Designing a minibinder against an archaeal RNA-processing protein

The target is an RNA-processing protein from a Thermoprotei archaeon, or possibly one domain of it.

Target sequence: MIVNIDPSRIGVLIGTRGEIKKKIEETFKVKLKIDNRRGEVTVYADETVPPLELMKLRNIIQAIGYGFNPEKAFLLLDENYMLDVIDLKEKAKSKSDLKRIKARIIGENGRARKSLEELTEAYISVHDRYVAIIGTYEQVKLAREAIEMLIEGRMHATVYKYIKREKRKYELYAKKPFLDFEL

Starting binder: MTMEEIMEEYREAKKNKEHEKFVEIYMKLALFLIQNNIDFGDLSDEEKLFFHYLSRDAREYRKKLQ

Every structure and every effect on binding described here is a computer prediction, not a measurement.

Problem: Round 1 makes L33A/D45N/E46Q in the starting binder, our first reference. The backbone of L33 hydrogen-bonds to target R58, while D45 and E46 graze target Y137 and L183 respectively. What happens?

Solution: Predicted affinity falls sharply. A33 keeps the backbone bond and Q46 gains one to target L183, but binder D39, L49 and F51 lose their contacts with target R58, F181 and M82. The damage appears away from the substitutions, and no single one can be blamed.

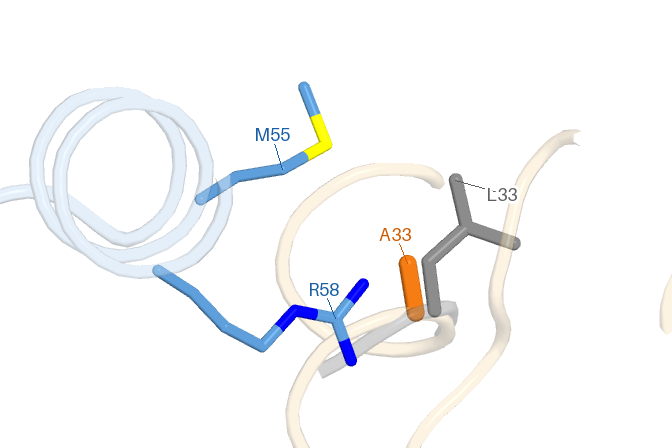
L33A near target M55 and R58, with the old side chain gray, the new one orange and target residues blue. The close-ups each come from a single predicted structure, whose polar contacts are dashed; some don't hold up in repeat predictions, and the text doesn't count them.

Problem: Round 2 tries Y26N/L31V/F50W. Binder Y26 rests on target L52, L31 on P51, and F50 on F181 and L183. How does it fare?

Solution: It scores far below the reference. The model cannot place this binder with confidence, so there are no new contacts to interpret. Reshaping several hydrophobic contacts at once may be too disruptive.

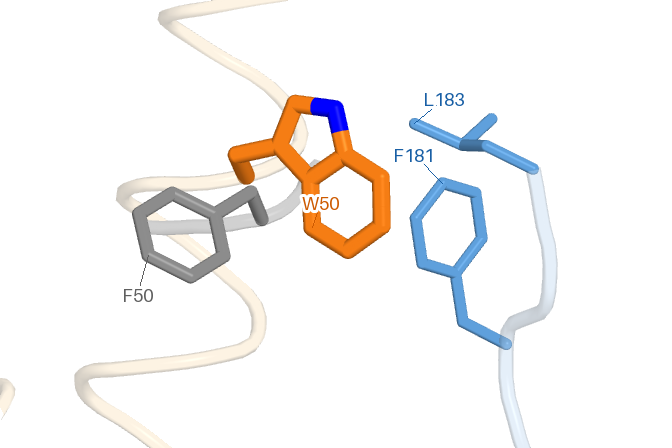
F50W with target F181 and L183.

Problem: In helix 2, binder I34 packs against target M1, L54, M55 and R58. In the following loop, D39 forms a salt bridge with target R58 and a hydrogen bond with Q62. What does I34L/D39M do?

Solution: It is predicted to improve binding and becomes the reference. L34 exchanges target M1 for P51, and M39 lies against target R58 and Q62. Arginine and glutamine have nonpolar stems, and covering them may be worth more than an exposed salt bridge, though either substitution could supply the gain.

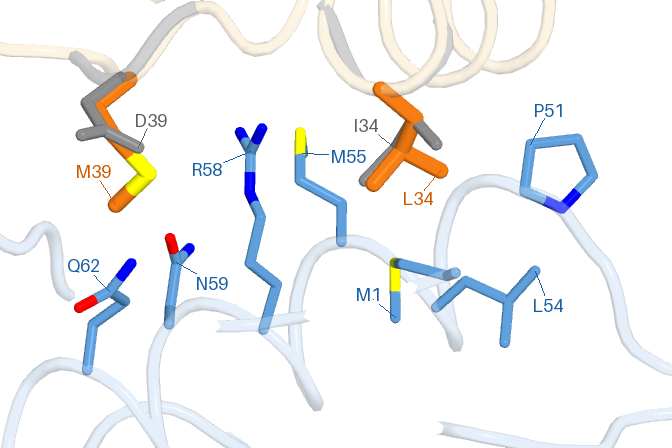
I34L/D39M with target M1, P51, L54, M55, R58 and Q62.

Problem: Binder G41 skims target L83, D84 and R144, and R62 pairs with target E79. What follows from G41N/R62M?

Solution: The pair is predicted to be neutral and is not kept. N41 reaches target V85, while M62 has no lasting partner. Either the salt bridge matters little or the new contact offsets its loss.

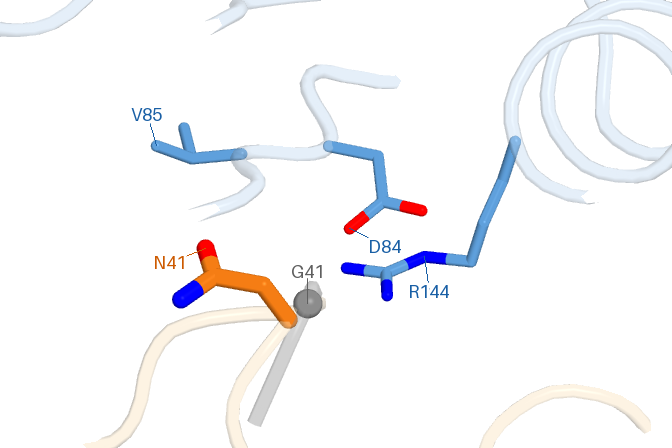
G41N with target D84, V85 and R144.

Problem: Round 5 introduces M27E/H52N/S55M. Binder M27 sits on target P50 and L52, H52 sits on M82 and Y137, and S55 brushes M82. Which way does binding move?

Solution: Predicted affinity rises, and all three substitutions join the reference. E27 hydrogen-bonds to the backbone of target L52, N52 keeps the histidine's partners, and binder M55 extends to target E79 and N80. Binder R56 also gains a salt bridge with target E138. The carboxylate probably satisfies an exposed backbone NH while methionine covers more surface, but their contributions cannot be separated.

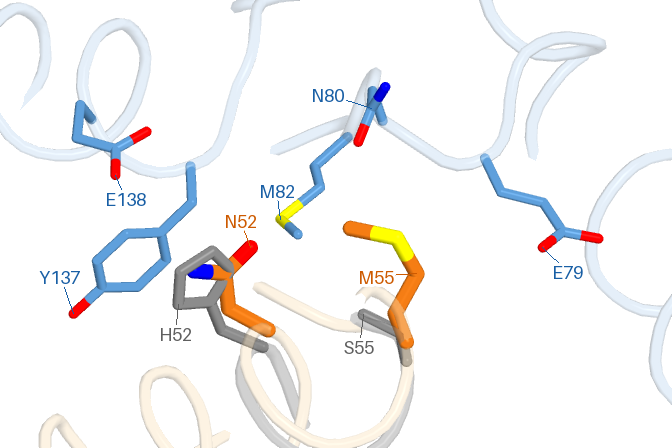
H52N/S55M with target E79, N80, M82, Y137 and E138.

Problem: Binder E27 now packs on target L52 and bonds to its backbone, and F51 lies against target M55 and M82. What should we expect of E27K/F51H?

Solution: These substitutions are predicted to impair binding. Both new side chains only graze the target, and binder Y53 leaves target F181. Lysine cannot accept a hydrogen bond, and the smaller, more polar histidine is probably a poor match for methionines.

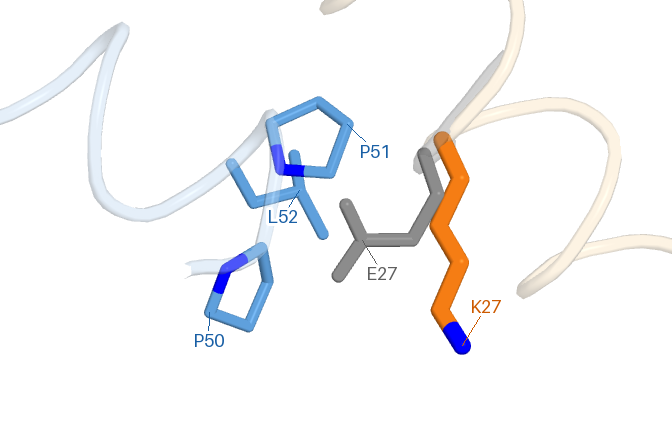
E27K with target P50, P51 and L52.

Problem: Round 7 is K14I/N52M/R62K. Binder K14 brushes target F178, N52 packs on M82 and Y137, and R62 pairs with E79. What is the effect?

Solution: Predicted affinity holds level, so the reference stands. I14 has no stable contact, M52 keeps the same partners, and K62 preserves the salt bridge. Similar contacts plausibly give a similar result.

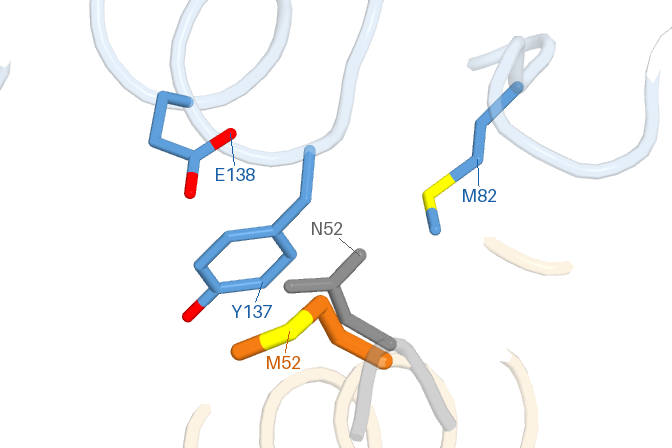
N52M with target M82, Y137 and E138.

Problem: Binder Y26 covers target L52 and M55, L31 touches P51, and Y53 meets F178 and F181. How does Y26F/L31K/Y53L compare?

Solution: It scores alongside the reference and is set aside. F26 packs on target L52 and E79, and K31 still reaches P51, presumably through its nonpolar stem. L53 loses steady contact, suggesting that this ring is dispensable.

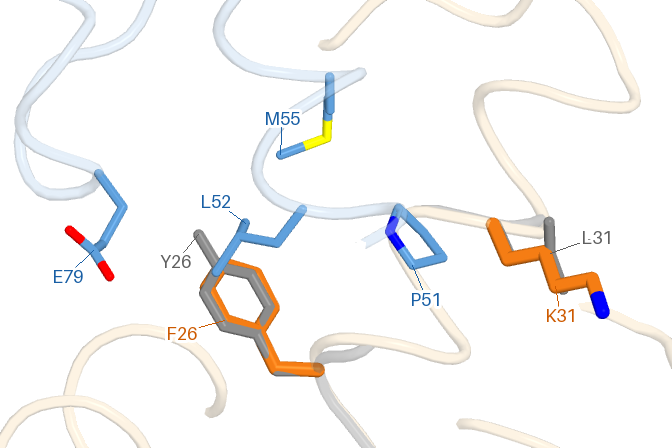
Y26F/L31K with target P51, L52, M55 and E79.

Problem: In helix 3, binder F50 packs against target F181, and D57 is just within reach of F178. What does F50L/D57S bring?

Solution: The pair is predicted to be deleterious. L50 shifts to target L183 and S57 settles on F178, while binder E27 loses its backbone bond to target L52. That distant loss may matter, but the contacts do not reveal which substitution causes it.

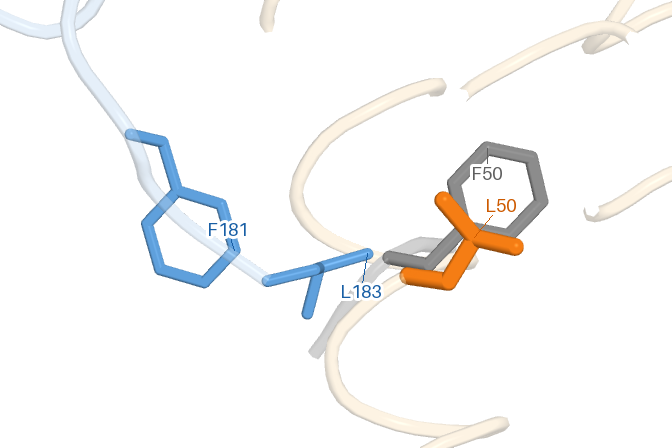
F50L with target F181 and L183.

Problem: Round 10 tests L31A/N52H/Y53N. Binder L31 contacts target P51, N52 contacts M82 and Y137, and Y53 contacts F178 and F181. Where does it land?

Solution: Predicted binding is essentially unchanged, and the reference stays. A31 and H52 keep their partners, N53 retains only target F181, and binder R56 loses target E138. These positions seem tolerant, and that salt bridge looks optional.

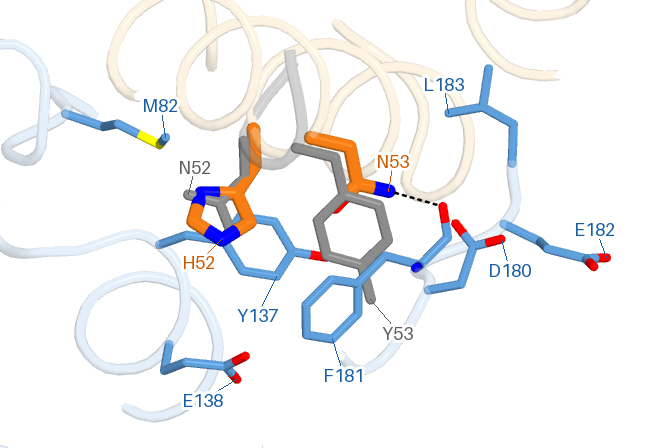
N52H/Y53N with target M82, Y137, E138 and F181.

Problem: Binder R59 forms a salt bridge with target D78 and a hydrogen bond with N80, while K14 grazes F178. What comes of K14V/R59L?

Solution: The change is predicted to be neutral and is dropped. V14 finds no steady partner, and L59 packs on target E79, which binder M55 no longer touches. The arginine's polar contacts are probably exposed enough that water can replace them.

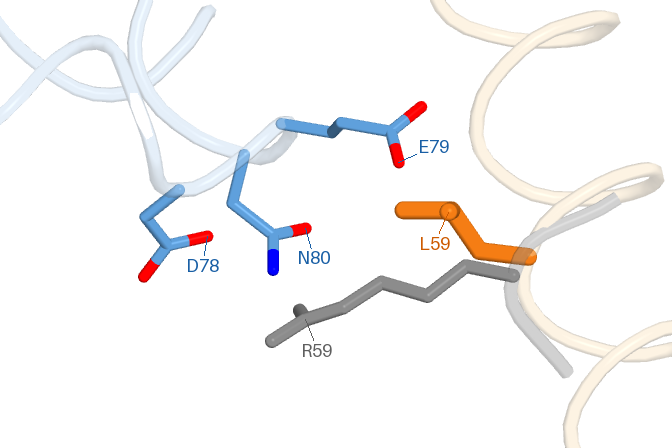
R59L with target D78, E79 and N80.

Problem: Round 12 combines K14V/E27L/D57F. Binder K14 and D57 lightly touch target F178, and E27 bonds to the backbone of target L52. How does the complex respond?

Solution: The set is predicted to destabilize it. V14 has no stable contact, F57 merely brushes target F178, and L27 hardly reaches target L52. Binder A30 and L34 also lose some packing, despite gains by helix 1 near the target's C-terminus. K14V appeared in the neutral round 11, so suspicion falls on F57 or on leucine's inability to make the hydrogen bond.

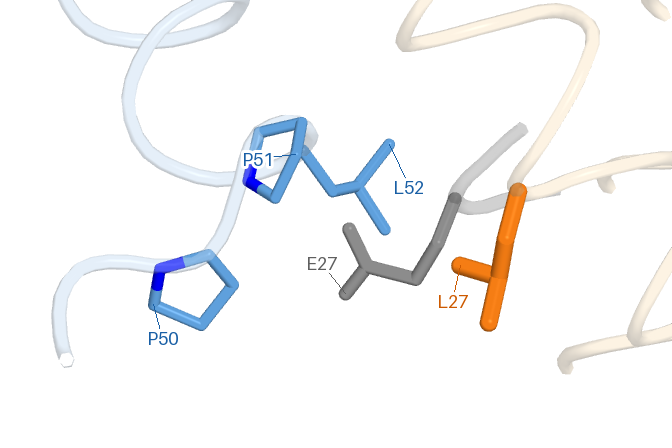
E27L with target P50, P51 and L52.

Problem: Binder M39 lies on target R58 and Q62, N52 lies on M82 and Y137, and D57 skims F178. What about M39S/N52L/D57L?

Solution: Predicted affinity drops steeply. S39 scarcely reaches its partners, L52 on the binder keeps the asparagine's contacts, and L57 makes no steady ones. Binder K48 and F51 lose target D84 and M82 respectively. Serine may offer target R58 neither methionine's packing nor aspartate's charge, although the other substitutions could contribute.

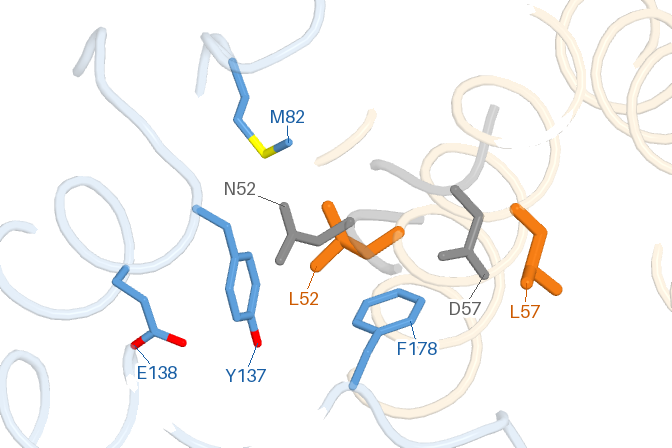
N52L/D57L with target M82, Y137, E138 and F178.

Problem: Round 14 makes Y10W/A30W/F51V. Binder Y10 touches target F181, A30 nestles against target P51, L52 and M55, and F51 covers target M55 and M82. What is the result?

Solution: It is predicted to impair binding severely. W10 moves to target L183, W30 loses P51, V51 loses steady contact, and binder E27 comes off target L52. Tryptophan probably crowds a spot that suits alanine, while valine seems too short to reach the methionines.

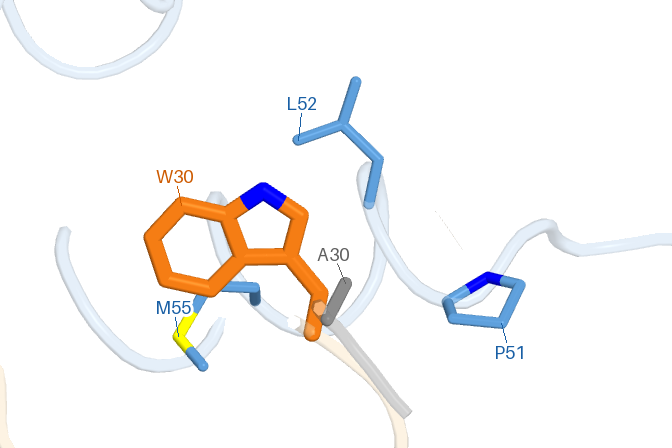
A30W with target P51, L52 and M55.

Problem: Binder K14 grazes target F178, G41 grazes L83, D84 and R144, and F50 packs on F181. What does K14F/G41W/F50L do?

Solution: It scores about even with the reference and is not adopted. F14 reaches target L179 and L183, and W41 spreads over target Y66, L83, D84 and V85. However, L50 only brushes L183, and binder F40 and Y53 lose target Y137 and F181 respectively. Gains and losses may cancel.

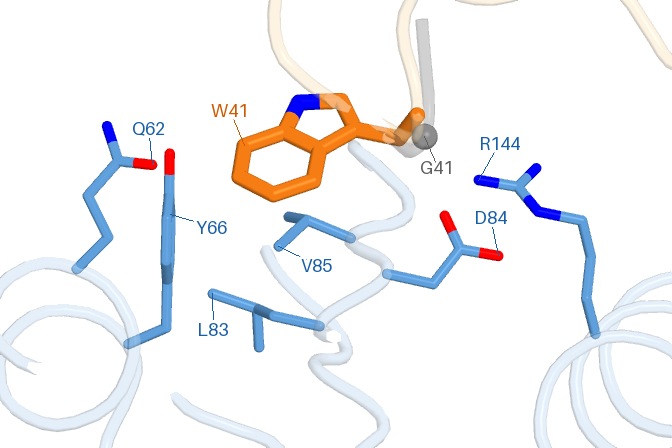
G41W with target Y66, L83, D84 and V85.

Problem: Binder Y26 rests on target L52 and M55, and Y53 on F178 and F181. Y26F/Y53F removes both hydroxyls. What happens?

Solution: Predicted affinity stays much the same, as does the reference. F53 keeps its partners, and F26 trades target M55 for E79. Neither hydroxyl appears important.

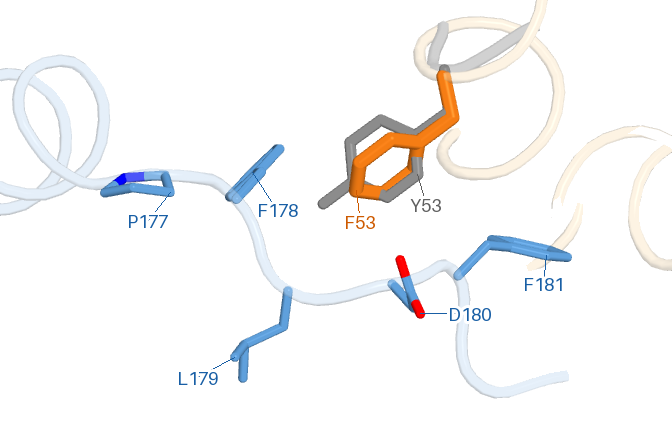
Y53F with target F178 and F181.

Problem: Round 17 pairs Y26F/R59K. Binder Y26 packs on target L52 and M55, while R59 engages D78 and N80. How does it compare?

Solution: The pair is predicted to be neutral and is left behind. F26 stays on target L52, and K59 keeps the D78 salt bridge while packing against N80. Preserving the ring and the charge seems sufficient.

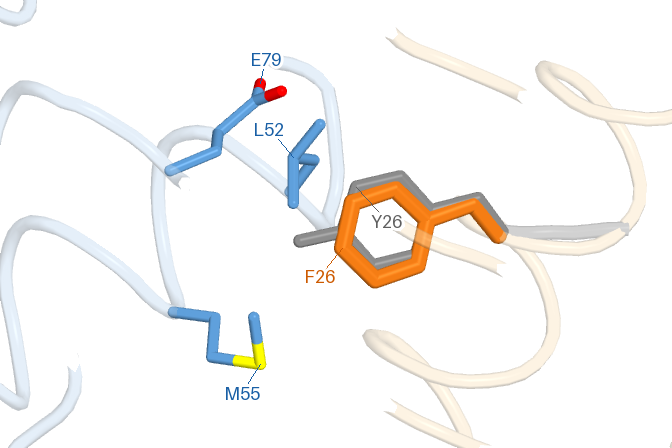
Y26F with target L52, M55 and E79.

Problem: Binder E27 bonds to the backbone of target L52, and R59 interacts with target D78 and N80. What follows from E27Q/R59K?

Solution: The design scores level with the reference, which is retained. Q27 keeps the backbone bond and K59 the salt bridge. Taken with the lysine and leucine variants, this suggests that position 27 needs a hydrogen-bond acceptor more than a negative charge.

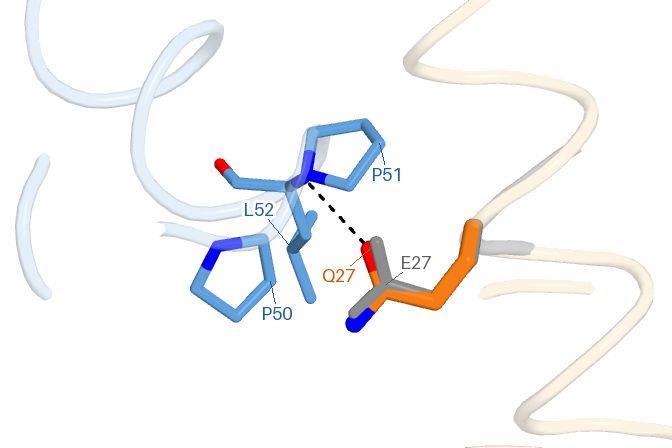
E27Q with target P50, P51 and L52.

The best design is therefore the one from round 5, carrying M27E/I34L/D39M/H52N/S55M. It is predicted to bind better than the start, with a confidently modelled interface.

Final binder: MTMEEIMEEYREAKKNKEHEKFVEIYEKLALFLLQNNIMFGDLSDEEKLFFNYLMRDAREYRKKLQ

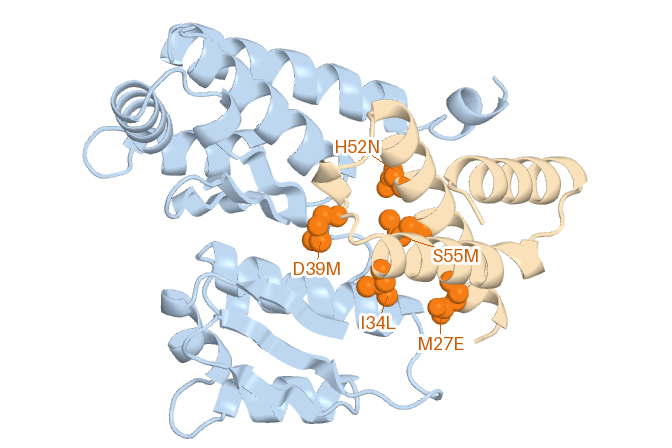
The final complex, with the target pale blue, the binder pale orange and side chains that differ from the start as orange spheres.

What does this target want? The predictions favor close nonpolar packing on target P51, L52, L54 and M55, supplied by an aromatic ring at binder position 26, a small residue at 30 and leucine at 34. They favor glutamate or glutamine at 27 to meet the target L52 backbone, and methionine at 39 across target R58 and Q62. Binder F51 should cover target M55 and M82, with F40 beside M82 and Y137 and methionine at 55 reaching E79 and N80.

Binder positions 14, 41, 53, 59 and 62 accept varied side chains, as do 31 and 52 in some combinations, and individual salt bridges at the edge appear expendable. The predictions disfavor designs with lysine or leucine at 27, tryptophan at 30, serine at 39, or histidine or valine at 51. Every design replacing D57 also scores lower, for reasons its contacts do not explain. Because the substitutions all come in groups, these preferences remain inferences.